# Reading an antibody interface with an Actinomycetes regulator

A tyrosine on a helix of the target, a predicted transcriptional regulator from Actinomycetes, meets several heavy-chain side chains of the antibody Fv studied here. Every structure and binding outcome below comes from computation, and none has been measured.

Target: MHGLGELEAAVMDVLWREQPLKVRDVLDRLETGKKLAYTTVMTVLDNLHRKGWVTRELEGKAYRYEPALSRAEAAARTVRDVLVSSGDPEAVLMHFAQSATERESELLRRALPKKKRSSAS

Starting design: VH: EVQLVESGGGLVQPGGSLRLSCAASGFTFSDYIMNWVRQAPGKGLEWVGQIFPSTYDGTTHYAESVKGRFTISRDDSKNSLYLQMNSLKTEDTAVYYCARYSIPRRDGFYWGQGTTVTVSS VL: DIVMTQTPLSLSVTPGQPASISCKSSQSFEEILRALSPNWVLQKPGQSPQRLIYEASKRFSGVPDRFSGSGSGTDFTLKISRVEAEDVGVYYCMQIVDGLTFGQGTKLEIK

Backbone model:
Amino acid sequence: MHGLGELEAAVMDVLWREQPLKVRDVLDRLETGKKLAYTTVMTVLDNLHRKGWVTRELEGKAYRYEPALSRAEAAARTVRDVLVSSGDPEAVLMHFAQSATERESELLRRALPKKKRSSAS
Amino acid sequence: EVQLVESGGGLVQPGGSLRLSCAASGFTFSDYIMNWVRQAPGKGLEWVGQIFPSTYDGTTHYAESVKGRFTISRDDSKNSLYLQMNSLKTEDTAVYYCARYSIPRRDGFYWGQGTTVTVSS
Amino acid sequence: DIVMTQTPLSLSVTPGQPASISCKSSQSFEEILRALSPNWVLQKPGQSPQRLIYEASKRFSGVPDRFSGSGSGTDFTLKISRVEAEDVGVYYCMQIVDGLTFGQGTKLEIK
Repeated sequence: MHGLGELEAAVMDVLWREQPLKVRDVLDRLETGKKLAYTTVMTVLDNLHRKGWVTRELEGKAYRYEPALSRAEAAARTVRDVLVSSGDPEAVLMHFAQSATERESELLRRALPKKKRSSAS
Repeated sequence: EVQLVESGGGLVQPGGSLRLSCAASGFTFSDYIMNWVRQAPGKGLEWVGQIFPSTYDGTTHYAESVKGRFTISRDDSKNSLYLQMNSLKTEDTAVYYCARYSIPRRDGFYWGQGTTVTVSS
Repeated sequence: DIVMTQTPLSLSVTPGQPASISCKSSQSFEEILRALSPNWVLQKPGQSPQRLIYEASKRFSGVPDRFSGSGSGTDFTLKISRVEAEDVGVYYCMQIVDGLTFGQGTKLEIK
């Protein structure tokens, strides 16, 4: 579902609150109720990096991680993944639009591109 | 073509010190988690400790039986792993192996040939 | 600490017959932790340890296909479909999550 397991989601929450972080820093901030090994958190961060959820840079001689997407961007990606996996994204969008609140409708009208194309180079 | 060659073993009295080396070749040493594992005469394999690549801050972990007495280090420019053993005890008598591992790479584990440490009066 | 418990500790097998070794872990390897599932290692008489299986079920390069690993969660098994004389030695399961921890070892002998 959505490409993130429970532990992966917990790590992203840590990074959205504080970044950039090393593996040890993430481990120390996780509140899972279980003792986690360093290798477990390292593996989760490496998987998140491979999936495009985080970026990493060498700062000094160690990797530091930060989110590739804002929390809002990540939520939007999750919605898009649900649409793709639905088998009928047009029907899902139509049902969402038909049940949209007035506020949601107004936000959508403001956010959607008007019929014009600005060039980007 | 991967080779791990331990050296520095010998006879030492209780309370003494000894430094083991492991020379690595045939792979990018700096990418791998390196381990020391020992085997007392007639006994099973016992983990001593590990050191992570510098990209994971060179983090070290030790077995409880050696904490505070043994120190693992690496020199990536020399493709070498070291084990400094202090305050040696007769129960430290063993063959000491270095071993290579990297979780992201399926070619992970290789073992050296071992070097013998004898702690005796 | 993660404890790895092997059974049996000794096994005597007629050549050509199968062998099976069990390993139980005090910690479960599920979901994302499956990538950290136990390894299997063989130590032949007078030799250093050698790799057999990683991620519970995957053979290292050069390991004969008569060796197979299986299991999930806390229960793991190594099987040899037809034991050969060269298979004699001590087999260890090994966890890689929190340092390394080995099972007690299973000595395989030929009858």

The antibody's heavy and light chains are marked HC and LC, and numbering runs sequentially along each chain. That target tyrosine is Tyr38. Each mutant is compared with the parent sequence, meaning the best design so far.

## 1. HC Phe52Met

Q: HC Phe52, in CDR-H2, rests against target Tyr38 and Met42. What happens when methionine takes its place?

A: The mutant is expected to be a far weaker binder, and it cannot be placed confidently on the target. A flexible chain may be a poor substitute for a flat, rigid ring.

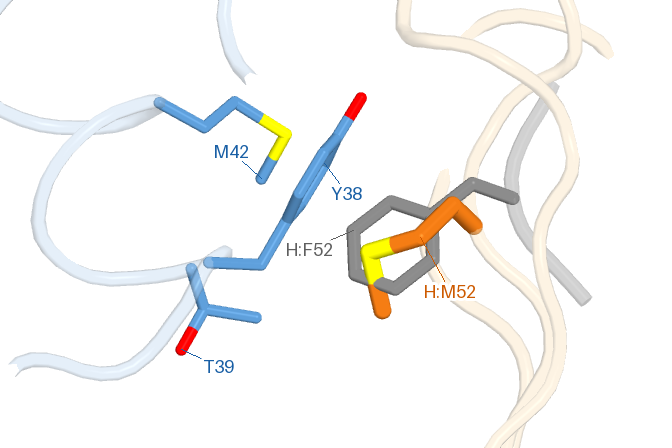
HC Phe52Met beside target Tyr38, Thr39 and Met42, with the old side chain gray, the new one orange and target residues blue. The close-ups each come from a single predicted structure, whose polar contacts are dashed; a bond that most other predictions lack is treated as absent in the text.

## 2. HC Tyr56Ser

Q: HC Tyr56, in the same loop, touches target Val23, Tyr38, Met42 and Tyr63 and makes a backbone hydrogen bond to Tyr38. How does serine fare here?

A: It is far inferior by the score, with no reliable binding geometry. Serine keeps a hydroxyl but probably leaves the ring's space empty.

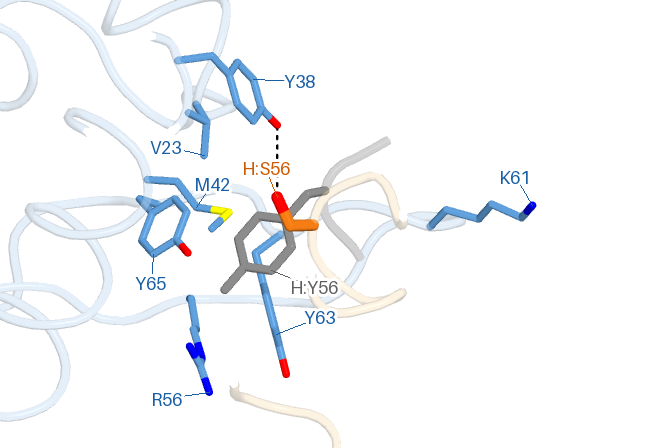
HC Tyr56Ser among target Val23, Tyr38, Met42 and Tyr63.

## 3. HC Tyr56Ile/LC Ile96Leu

Q: Suppose isoleucine replaces that same HC Tyr56, while leucine replaces LC Ile96, a CDR-L3 residue that grazes target Thr39. What follows?

A: The pair is predicted to be severely damaging. The modelled complex is uncertain, and this mutant alone cannot separate the two substitutions.

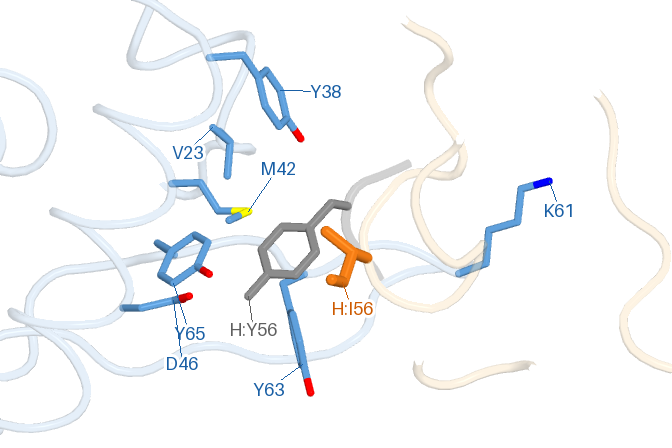
HC Tyr56Ile, laid onto the earlier design's pose, near target Tyr38, Met42, Asp46 and Tyr63.

## 4. HC Tyr56Ile

Q: What does HC Tyr56Ile do alone, where the tyrosine sits among target Val23, Tyr38, Met42 and Tyr63?

A: Much weaker binding is again expected, with no dependable pose, so this substitution could account for the previous result. Hydrophobicity without the ring's shape and reach seems insufficient.

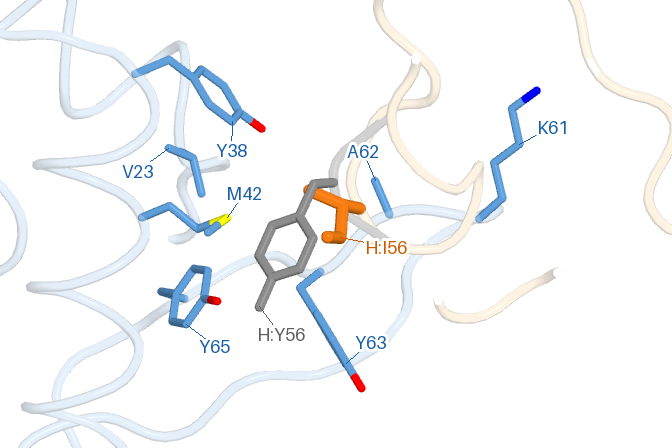
HC Tyr56Ile, overlaid on the earlier design's pose, with target Val23, Tyr38, Met42 and Tyr63.

## 5. HC Thr55Arg/LC Asp98Pro

Q: HC Thr55 in CDR-H2 leans on target Leu58 and Tyr63, and its backbone bonds to those of Lys61 and Tyr63. LC Asp98 in CDR-L3 touches target Ala37. How do arginine and proline, respectively, compare?

A: By the score they are greatly inferior, and their contacts are unresolved. Arginine might crowd the target's strands, or proline might distort CDR-L3.

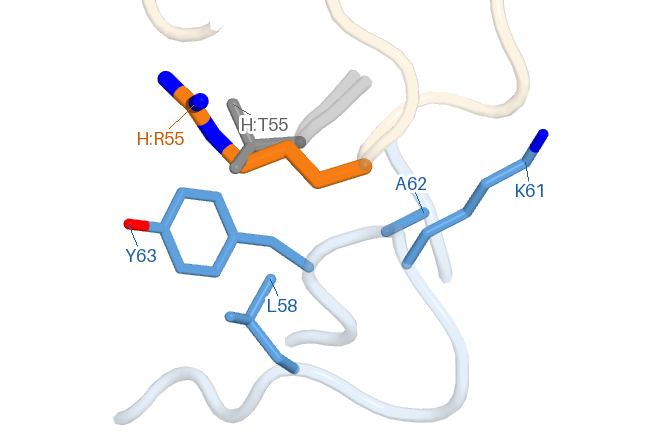
HC Thr55Arg, laid onto the earlier design's pose, beside target Leu58, Lys61, Ala62 and Tyr63.

## 6. HC Tyr56Asn

Q: What if asparagine's amide replaces the HC Tyr56 ring next to target Met42 and Tyr63?

A: The substitution is predicted to be highly damaging and yields no trustworthy pose. Like serine and isoleucine, asparagine is probably too short to span this surface.

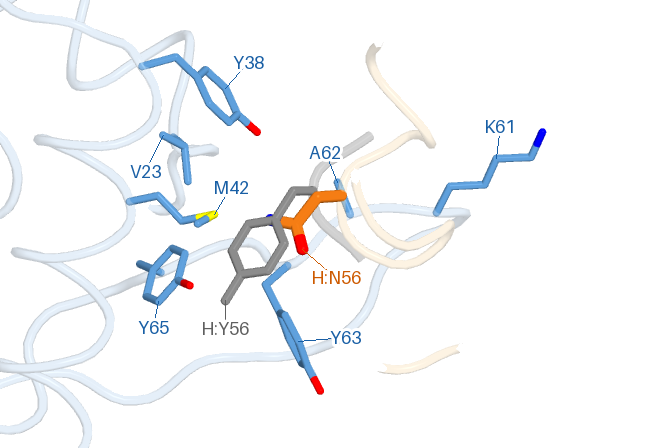
HC Tyr56Asn with target Val23, Tyr38, Met42 and Tyr63.

## 7. HC Ser54Ala

Q: HC Ser54 in CDR-H2 only brushes target Lys61 and Ala62. Does trimming it to alanine matter?

A: This mutant is expected to be a stronger binder and becomes the parent sequence. Alanine makes the same faint contacts, while HC Asp57 now nestles against target Lys22, its salt-bridge partner. The loop may settle differently, though the contacts of alanine itself do not explain the gain.

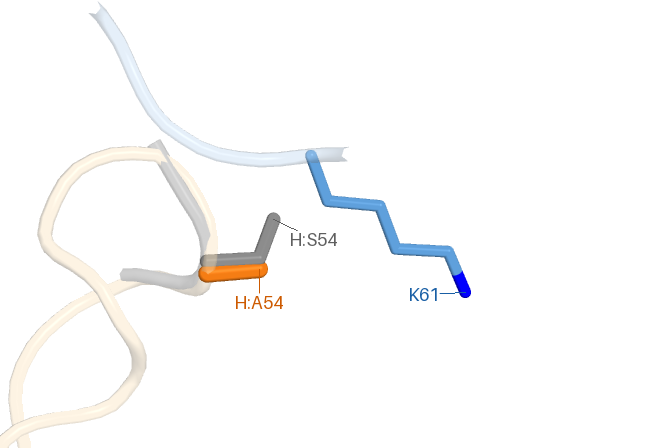
HC Ser54Ala near target Lys61.

## 8. HC Phe52Val/LC Val97Tyr

Q: HC Phe52 contacts target Tyr38 and Met42, and LC Val97 in CDR-L3 makes a backbone hydrogen bond to target Thr39. What comes of shrinking the first to valine and enlarging the second to tyrosine?

A: The result is far inferior by the score, and its placement is unclear. Losing the phenylalanine ring is a plausible cause, as in mutant 1, but the bulky tyrosine may contribute.

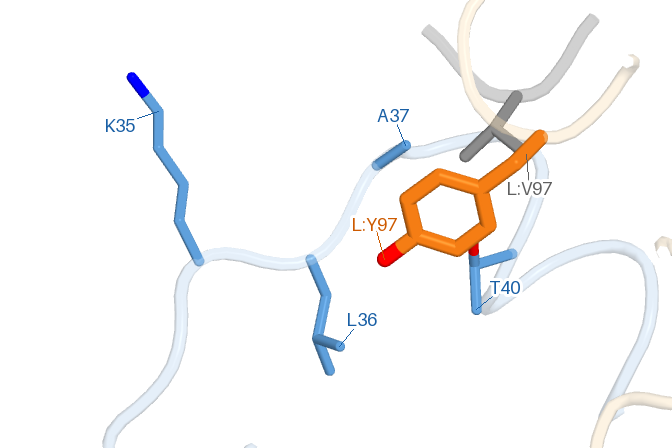
LC Val97Tyr near target Lys35, Leu36, Ala37 and Thr40.

## 9. LC Asp98Val

Q: LC Asp98 lies against the small, nonpolar target Ala37. How does valine suit that spot?

A: A much weaker binder is expected, and no convincing complex emerges. The alanine contact does not explain this; aspartate may support the loop's shape or suit a solvent-exposed position.

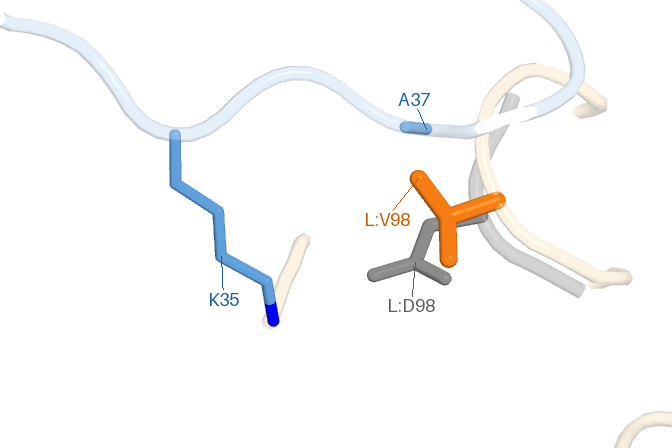
LC Asp98Val, overlaid on the earlier design's pose, with target Lys35 and Ala37.

## 10. HC Pro104Gln/LC Ile32Asn

Q: HC Pro104 in CDR-H3 skims target Asp46 and Arg50, while LC Ile32 in CDR-L1 presses on target Glu8, Val44 and Asn47. What do glutamine and asparagine, respectively, bring?

A: Together they are predicted to be advantageous, and both enter the parent sequence. HC Gln104 lies against target Asp46 and hydrogen-bonds to it, whereas LC Asn32 scarcely reaches target Gly5 and Asn47. LC Leu36 gains contact with target Thr43, and LC Leu33 leaves target Thr40. The new polar bond may outweigh the lost packing, but neither substitution is tested alone.

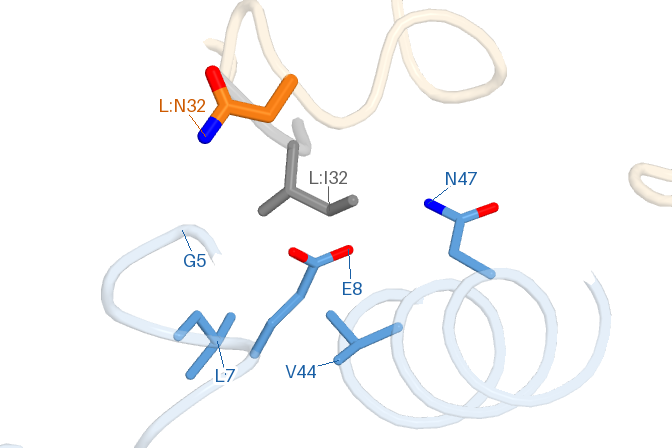
LC Ile32Asn with target Gly5, Leu7, Glu8, Val44 and Asn47.

## 11. HC Thr55Val/Asp57Glu

Q: HC Thr55 contacts target Leu58 and Tyr63, pairing backbones with the latter, and HC Asp57 forms a salt bridge with target Lys22. What if they become valine and glutamate?

A: The mutant is superior by the score, and both substitutions carry forward. HC Val55 keeps threonine's contacts. HC Glu57 loses the salt bridge but lies along target Lys22, Arg24 and Tyr38, hydrogen-bonding to Tyr38 and the Arg24 backbone. Elsewhere, HC Gln104 gains a hydrogen bond to target Asn47, and HC Tyr56 loses touch with target Val23. Glutamate's reach and valine's nonpolar surface could each help.

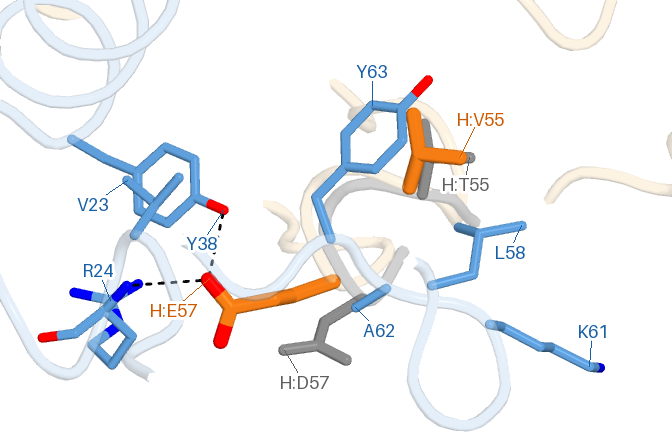
HC Thr55Val/Asp57Glu with target Arg24, Tyr38, Leu58 and Tyr63.

## 12. HC Ile103Leu/LC Leu36Pro

Q: HC Ile103 in CDR-H3 touches target Thr39, and LC Leu36 in CDR-L1 covers target Thr40 and Thr43. How do leucine at the first and proline at the second perform?

A: The combination is predicted to be very damaging. HC Leu103 keeps target Thr39 and adds Met42, but LC Pro36 makes no lasting contact, and HC Gln104 loses its bond to target Asn47. Lost packing on the helix is a likely cause, although the substitutions are not separated.

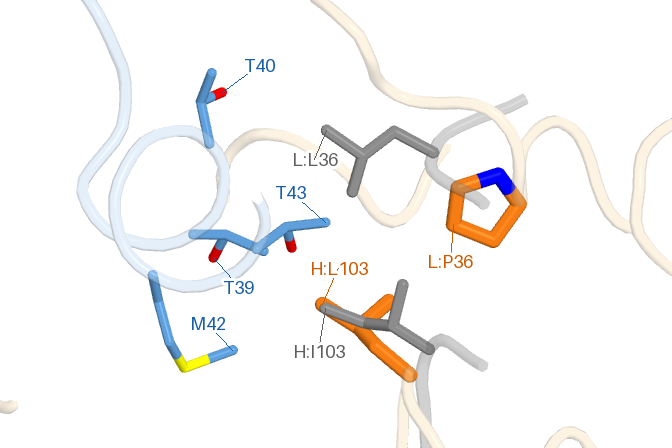
HC Ile103Leu/LC Leu36Pro with target Thr39, Thr40, Met42 and Thr43.

## 13. HC Val55Leu/Tyr56Met

Q: HC Val55 sits against target Leu58 and Tyr63. HC Tyr56 now touches target Tyr38, Met42, Asp46 and Tyr63, hydrogen-bonding to Asp46. What happens with leucine and methionine, respectively?

A: This is expected to be a far weaker binder. HC Leu55 preserves valine's contacts, and HC Met56 retains most of tyrosine's, including the backbone bond to target Tyr38. However, methionine loses both interactions with target Asp46, which HC Gln104 now touches. The missing ring and hydroxyl probably matter, though leucine may share the blame.

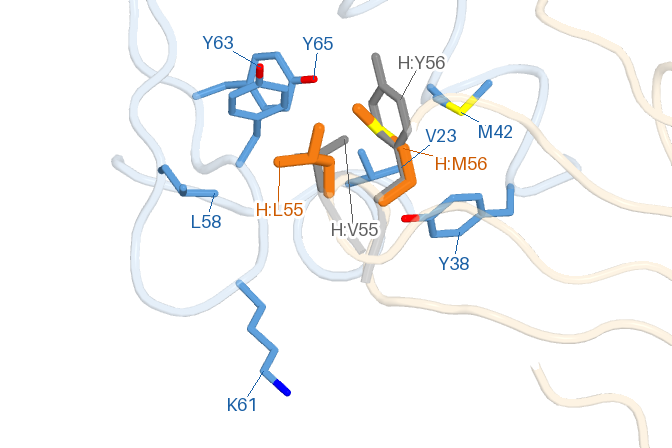
HC Val55Leu/Tyr56Met among target Tyr38, Met42, Leu58 and Tyr63.

## 14. LC Val97Ile

Q: LC Val97 holds target Thr39 through a backbone hydrogen bond. What does isoleucine's extra carbon do?

A: It is predicted to be tolerated, ranking about level with the parent sequence, which is retained. The bond persists, presumably because it depends little on so small a side-chain change.

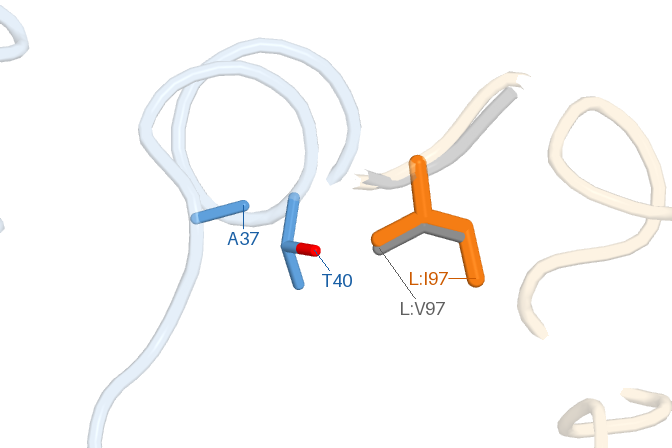
LC Val97Ile near target Ala37 and Thr40.

## What the target asks of a binder

The best design is mutant 11, carrying HC Ser54Ala/Thr55Val/Asp57Glu/Pro104Gln and LC Ile32Asn. It is expected to be a far stronger binder than the start, and its interface is modelled with confidence.

Final design: VH: EVQLVESGGGLVQPGGSLRLSCAASGFTFSDYIMNWVRQAPGKGLEWVGQIFPAVYEGTTHYAESVKGRFTISRDDSKNSLYLQMNSLKTEDTAVYYCARYSIQRRDGFYWGQGTTVTVSS VL: DIVMTQTPLSLSVTPGQPASISCKSSQSFEENLRALSPNWVLQKPGQSPQRLIYEASKRFSGVPDRFSGSGSGTDFTLKISRVEAEDVGVYYCMQIVDGLTFGQGTKLEIK

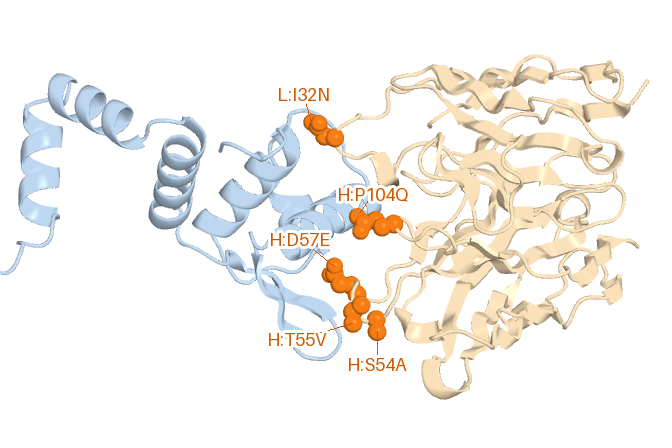
The final complex, with the target pale blue, the binder pale orange and side chains that differ from the start as orange spheres.

The predictions favor an interface built on CDR-H2, with aromatic HC Phe52 and Tyr56 against target Tyr38 and Met42. Around them, they favor a small alanine at HC 54 and, as a pair, valine at HC 55 against the target's strands and glutamate at HC 57 reaching target Arg24 and Tyr38.

Along the target's helix, they favor hydrogen-bonding HC Gln104 together with LC Asn32, while nonpolar HC Ile103, LC Leu33 and LC Leu36 supply packing. Either valine or isoleucine at LC 97 keeps the backbone bond to target Thr39.

The predictions disfavor nonaromatic replacements at HC 52 or 56 and valine at LC 98. Proline at LC 36 or 98, arginine at HC 55 and tyrosine at LC 97 also warrant caution, though each appears only alongside another substitution.